# Editing a nanobody against ferredoxin

The target is ferredoxin from the Bacillus cereus group: MYTKVDKYTCIGCQICYSELPEIFASDPKGTAYVKLDDNKGTALIPIGWIELVKQEVNRCPVEAIKKDPDKPFS

The starting nanobody, numbered sequentially along its chain: QVQLQESGGGLVQAGGSLRLSCAASGSIFIIYADGWYRQAPGKQRELLASINSYGRTKYADSVKDRFTISRDNAKNTVYLQINSLKPEDTAVYYCNSVIRDRSGRIEKYWGQGTQVTVSS

All structures and effects on binding here are a model's predictions, plausible guesses that have not been measured.

## Step 1: I51G/Y54A

Both edits fall in the binder's CDR2. I51 only grazes the target's I11, while Y54 lies against the target's Q14 and hydrogen bonds to it.

Together they are expected to enhance affinity, and this design becomes the template. G51 still brushes I11, A54 makes no lasting contact, and the binder's K58 loses its hydrogen bond to the target's K7 backbone. The contacts don't explain the gain, and neither edit can take sole credit, but the Q14 interaction appears dispensable.

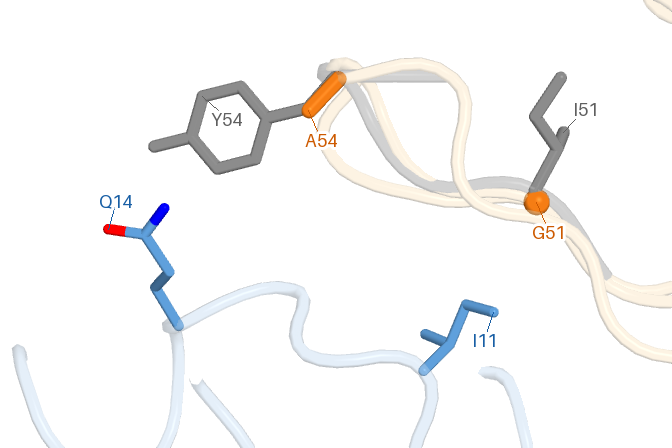
I51G/Y54A near the target's I11 and Q14, with old side chains in gray, new ones in orange and target residues in blue. Here and below, any dashes link polar atoms that lie close in one sampled model; only those that persist from model to model count as bonds in the text.

## Step 2: K58N

K58, in CDR2, hydrogen bonds to the backbone of the target's Y8 and C10 and rests against I11.

Predicted affinity is about the same, so the template keeps lysine. The shorter asparagine holds only the bond to Y8, while the binder's R56 picks up hydrogen bonds to the target's C10 backbone and T31. These may offset the losses, and a charge at 58 seems unnecessary.

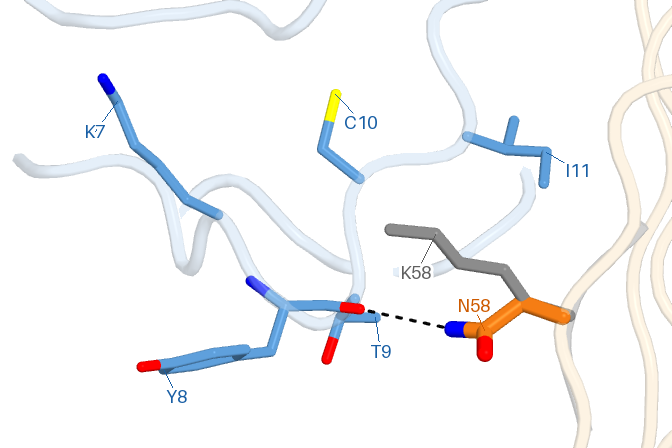
K58N beside target residues K7 through I11.

## Step 3: K108R

In CDR3, K108 hydrogen bonds to the backbone of the target's N58 and C60 and leans on R59.

Arginine is expected to enhance affinity and joins I51G/Y54A in the template. It gives up N58 but keeps the C60 bond, lies along R59, C60, P61 and E63, and forms a salt bridge with E63. The binder's A33 loses contact with P61. Arginine's broad, charged tip can probably serve a backbone carbonyl and an acidic side chain at once, which lysine did not manage.

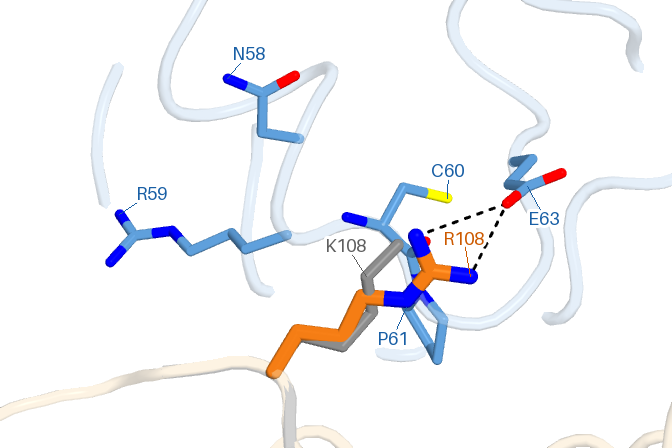
K108R with the target's N58, R59, C60, P61 and E63.

## Step 4: S50Y/T57I

These CDR2 residues both neighbor the target's I11: S50 sits against it, and T57 makes only glancing contact.

The pair is expected to reduce affinity sharply, and the template stays. Y50 spreads across I11, P61 and V62, while I57 finds no steady partner. The binder's R56 gains hydrogen bonds, but its Y32 moves from the target's I15 to Q14, and framework residues Y37 and R45 lose E63. The large ring may wedge the surfaces apart, though T57I could also contribute.

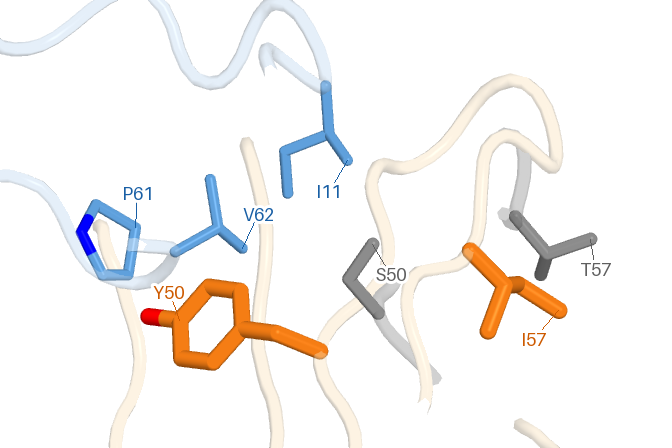
S50Y/T57I near the target's I11, P61 and V62.

## Step 5: Y32R

Y32, in CDR1, rests on I15 in a target helix.

The swap is expected to reduce affinity, so tyrosine remains. R32 still touches I15 and adds a hydrogen bond to the target's C13 backbone. The contacts alone don't account for the drop, though a flexible, charged chain may cover isoleucine less well than a tyrosine ring.

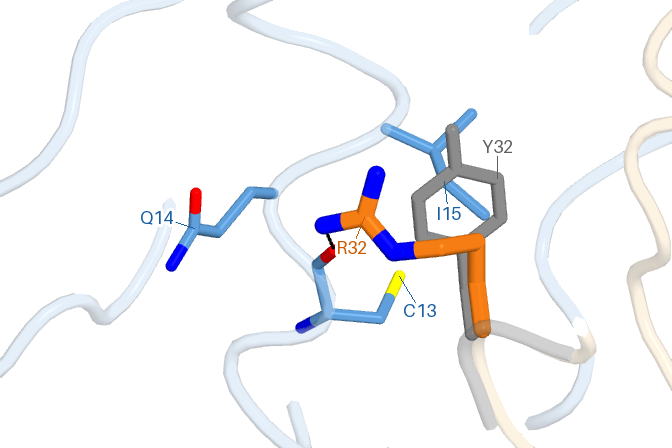
Y32R next to the target's C13, Q14 and I15.

## Step 6: R108F

The template's R108 runs along target residues R59 to P61, bonding to the C60 backbone and pairing with E63.

A large reduction in affinity is expected, and the edit is dropped. The model cannot place this variant reliably, so there are no new contacts to read. Phenylalanine offers neither a charge nor a side-chain hydrogen bond donor, which suggests that bulk alone is not enough here.

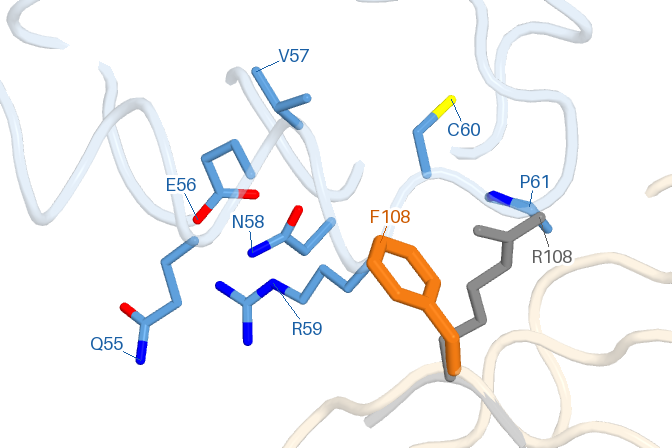
R108F, laid onto the earlier design's pose, with target residues Q55 through P61.

## Step 7: T57K/R100Y

The binder's T57 lightly brushes the target's I11, and R100 in CDR3 forms a salt bridge with the target's E19.

Expected affinity falls steeply, leaving the template as it is. No trustworthy binding arrangement emerges. Tyrosine cannot replace the charge pairing with E19, which is a plausible cause, but the lysine at 57 could share the blame.

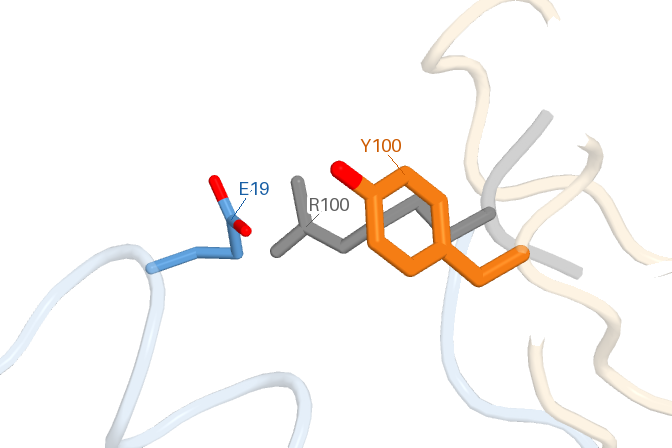
R100Y and the target's E19.

## Step 8: R56H/R108E

R56 in CDR2 lies against the target's I11, while R108 holds the C60 backbone and E63.

This combination is expected to reduce affinity greatly and is set aside. The binder shifts: H56 meets the target's K29 and G30, and E108 touches P61 and V62. The binder's Y37 loses P61 and E63, and its Y32 leaves I15. Repulsion between E108 and E63 is a likely contributor, although the histidine's role can't be separated out.

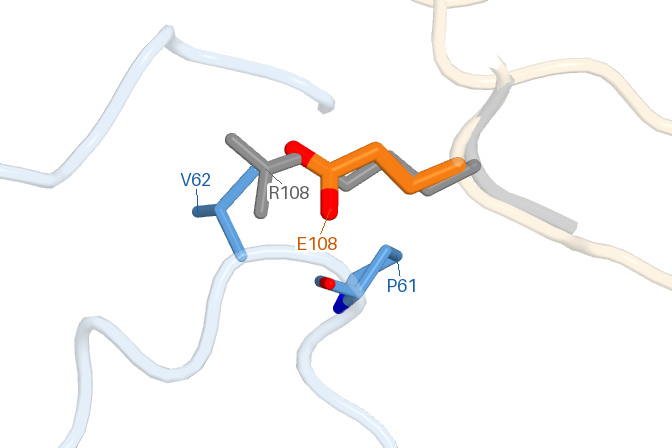
R108E near the target's P61 and V62, with the old binder laid onto the new pose.

## Step 9: Y32W

This edit puts a larger ring in place of Y32, the CDR1 residue covering the target's I15.

Tryptophan is expected to reduce affinity by a wide margin, so Y32 stays. W32 still contacts I15, and the binder's A33 and V98 newly touch the target's C13 and R59, respectively. However, the salt bridge from R100 to E19 disappears. The extra bulk may nudge the neighboring CDR3 out of position.

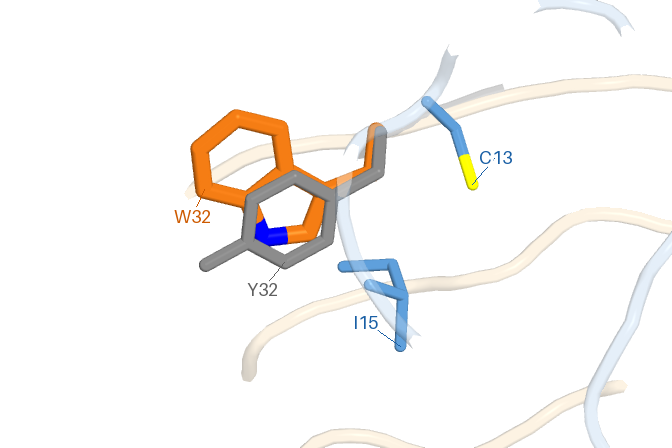
Y32W beside the target's C13 and I15.

## Step 10: G51F/N96R

The binder's G51 skims the target's I11. N96, at the base of CDR3, sits against P61 and hydrogen bonds to its backbone.

The prediction is a major loss of affinity, and neither edit is kept. The model finds no convincing way to dock the variant. Both replacements are much larger, so crowding is a reasonable guess, with no way to tell which matters more.

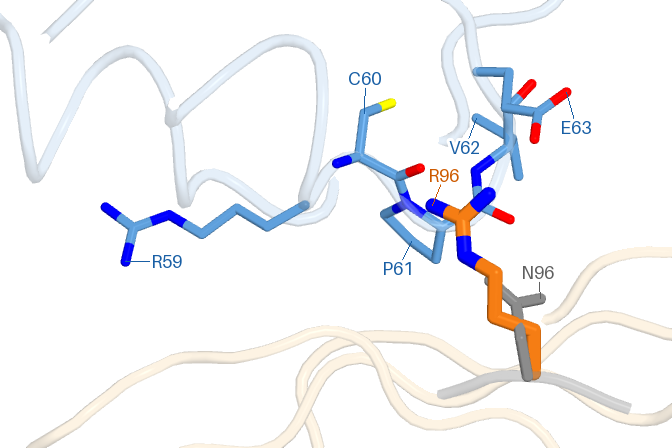
N96R, laid onto the earlier design's pose, with target residues R59 through E63.

## Step 11: G51A

Here a methyl group is added to G51, which has only marginal contact with the target's I11.

No real change in affinity is expected, and the template retains glycine. A51 is just as peripheral, suggesting that this position does not depend on glycine's special flexibility.

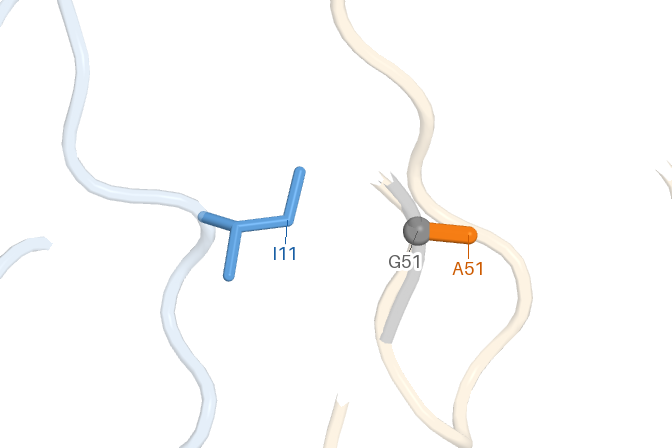
G51A near the target's I11.

## Step 12: G35M

G35, at the end of CDR1, only just reaches the target's P61.

Methionine is expected to reduce affinity severely and is not adopted. It contacts I11 and P61, but the binder moves, its Y37 and R45 lose E63, and its Y32 trades I15 for Q14. Much the same losses appeared in step 4. The target probably needs the room that a small residue leaves here.

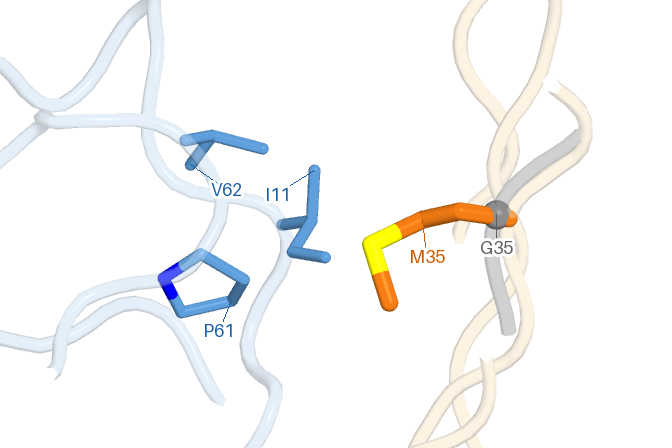
G35M with the target's I11, P61 and V62, the old binder laid onto the new pose.

## Step 13: K58Y

The binder's K58 reaches past the target's I11 to bond with the backbone of Y8 and C10.

Lower affinity is expected with tyrosine, so lysine stays. Y58 lies against Y8 and T9 without those hydrogen bonds. The binder's R56 gains backbone bonds, but S50 loses I11 and N96 loses P61. Since asparagine kept the Y8 bond and was tolerated, a slim hydrogen bond donor seems to suit this loop better than a ring.

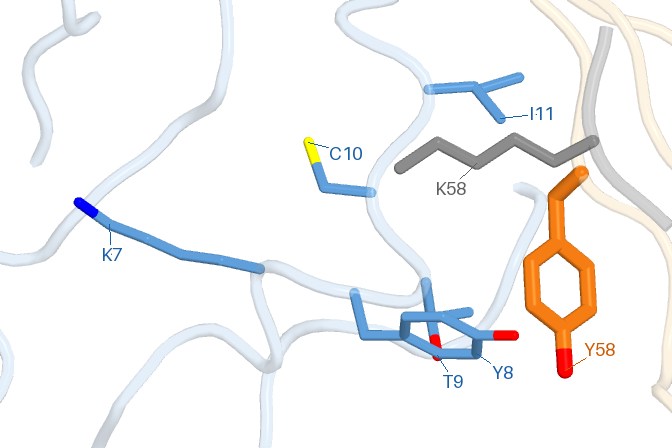
K58Y alongside target residues K7 through I11.

## Step 14: G51S/R56K

In CDR2, G51 grazes the target's I11 and R56 presses against it.

Affinity is expected to hold roughly steady, and the template is unchanged. S51 remains marginal, and K56 takes over the I11 contact. Lysine and arginine both have long hydrocarbon stems, which may be all that I11 needs from this position.

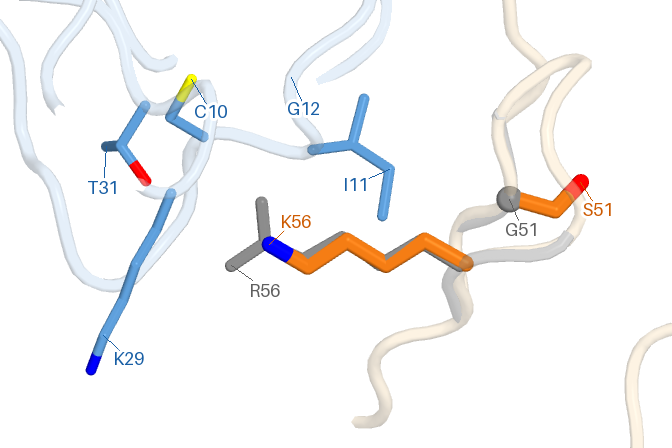
G51S/R56K with the target's C10, I11, G12, K29 and T31.

## Step 15: K58H/R108K

The binder's K58 bonds to the target's Y8 and C10 backbone, and R108 engages the C60 backbone and E63.

These edits are expected to reduce affinity substantially and are not carried forward. H58 settles against Y8 and T9, as tyrosine did, and the binder's N96 again loses P61. K108 keeps the C60 bond but lacks the E63 salt bridge. Undoing step 3 probably explains part of the drop, and the ring at 58 may add to it.

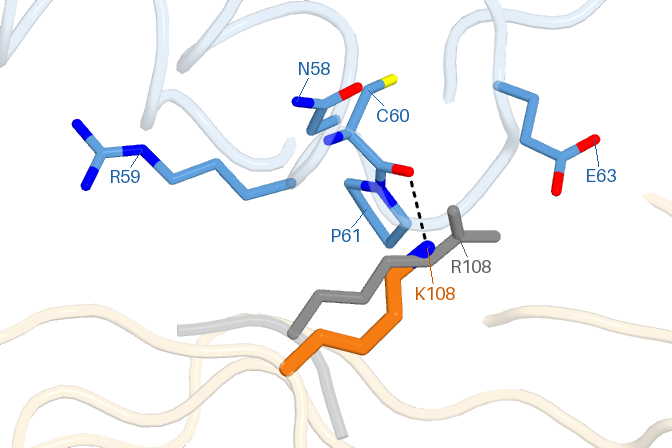
R108K with the target's N58, R59, C60, P61 and E63.

## Step 16: Y32L/R108K

Y32 covers the target's I15, while R108 spans R59 to P61 and pairs with E63.

Expected affinity drops a long way, and the template stands. L32 still touches I15, and K108 bonds to the N58 and C60 backbone without engaging E63. In CDR3, R100 loses E19, and I106 loses both I15 and E19. Beyond the cost of lysine, this hints that tyrosine at 32 helps position CDR3, as step 9 also suggested.

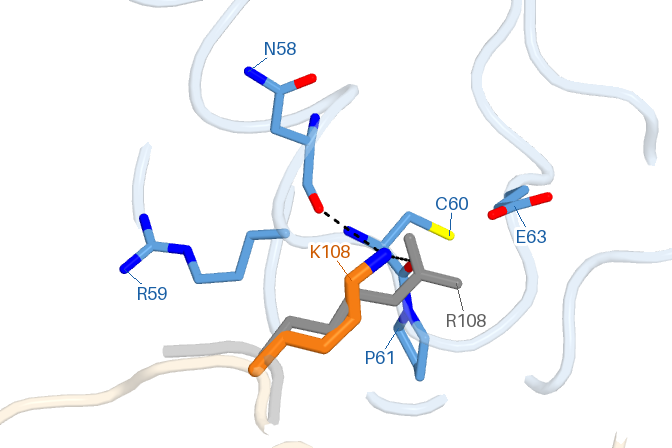
R108K beside target residues N58 through P61 and E63.

## What this ferredoxin wants from a binder

The best design carries I51G/Y54A/K108R and is expected to bind far more tightly than the start, with moderate confidence in its modelled interface.

Its sequence is: QVQLQESGGGLVQAGGSLRLSCAASGSIFIIYADGWYRQAPGKQRELLASGNSAGRTKYADSVKDRFTISRDNAKNTVYLQINSLKPEDTAVYYCNSVIRDRSGRIERYWGQGTQVTVSS

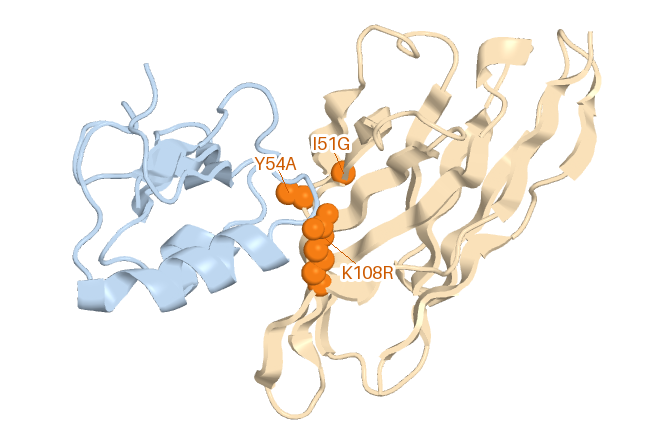
The final complex, with the target in pale blue, the binder in pale orange and side chains that differ from the start as orange spheres.

The predictions favor a firm hold on the target's R59 to E63 stretch. Arginine at binder position 108 is the best-supported choice, bonding to the C60 backbone and pairing with E63. Y37 and N96 supply hydrogen bonds to the P61 backbone, R45 adds a positive charge at E63, and L47 covers V62, though none of these was edited on its own.

At the target's I15 and E19, the predictions favor tyrosine at binder position 32, alongside the hydrophobic V98 and I106 and the charged R100. Around the target's I11, the binder uses N52 and a slim donor at 58, lysine or asparagine, for backbone hydrogen bonds, with arginine or lysine at 56. Glycine, alanine and serine all appear acceptable at 51, and 54 needs no ring.

The predictions argue against bulk at 35 and probably 50, rings at 58, and losing the positive charge at 108. Added local contacts repeatedly fail to pay off when the binder also lets go of E63 or E19.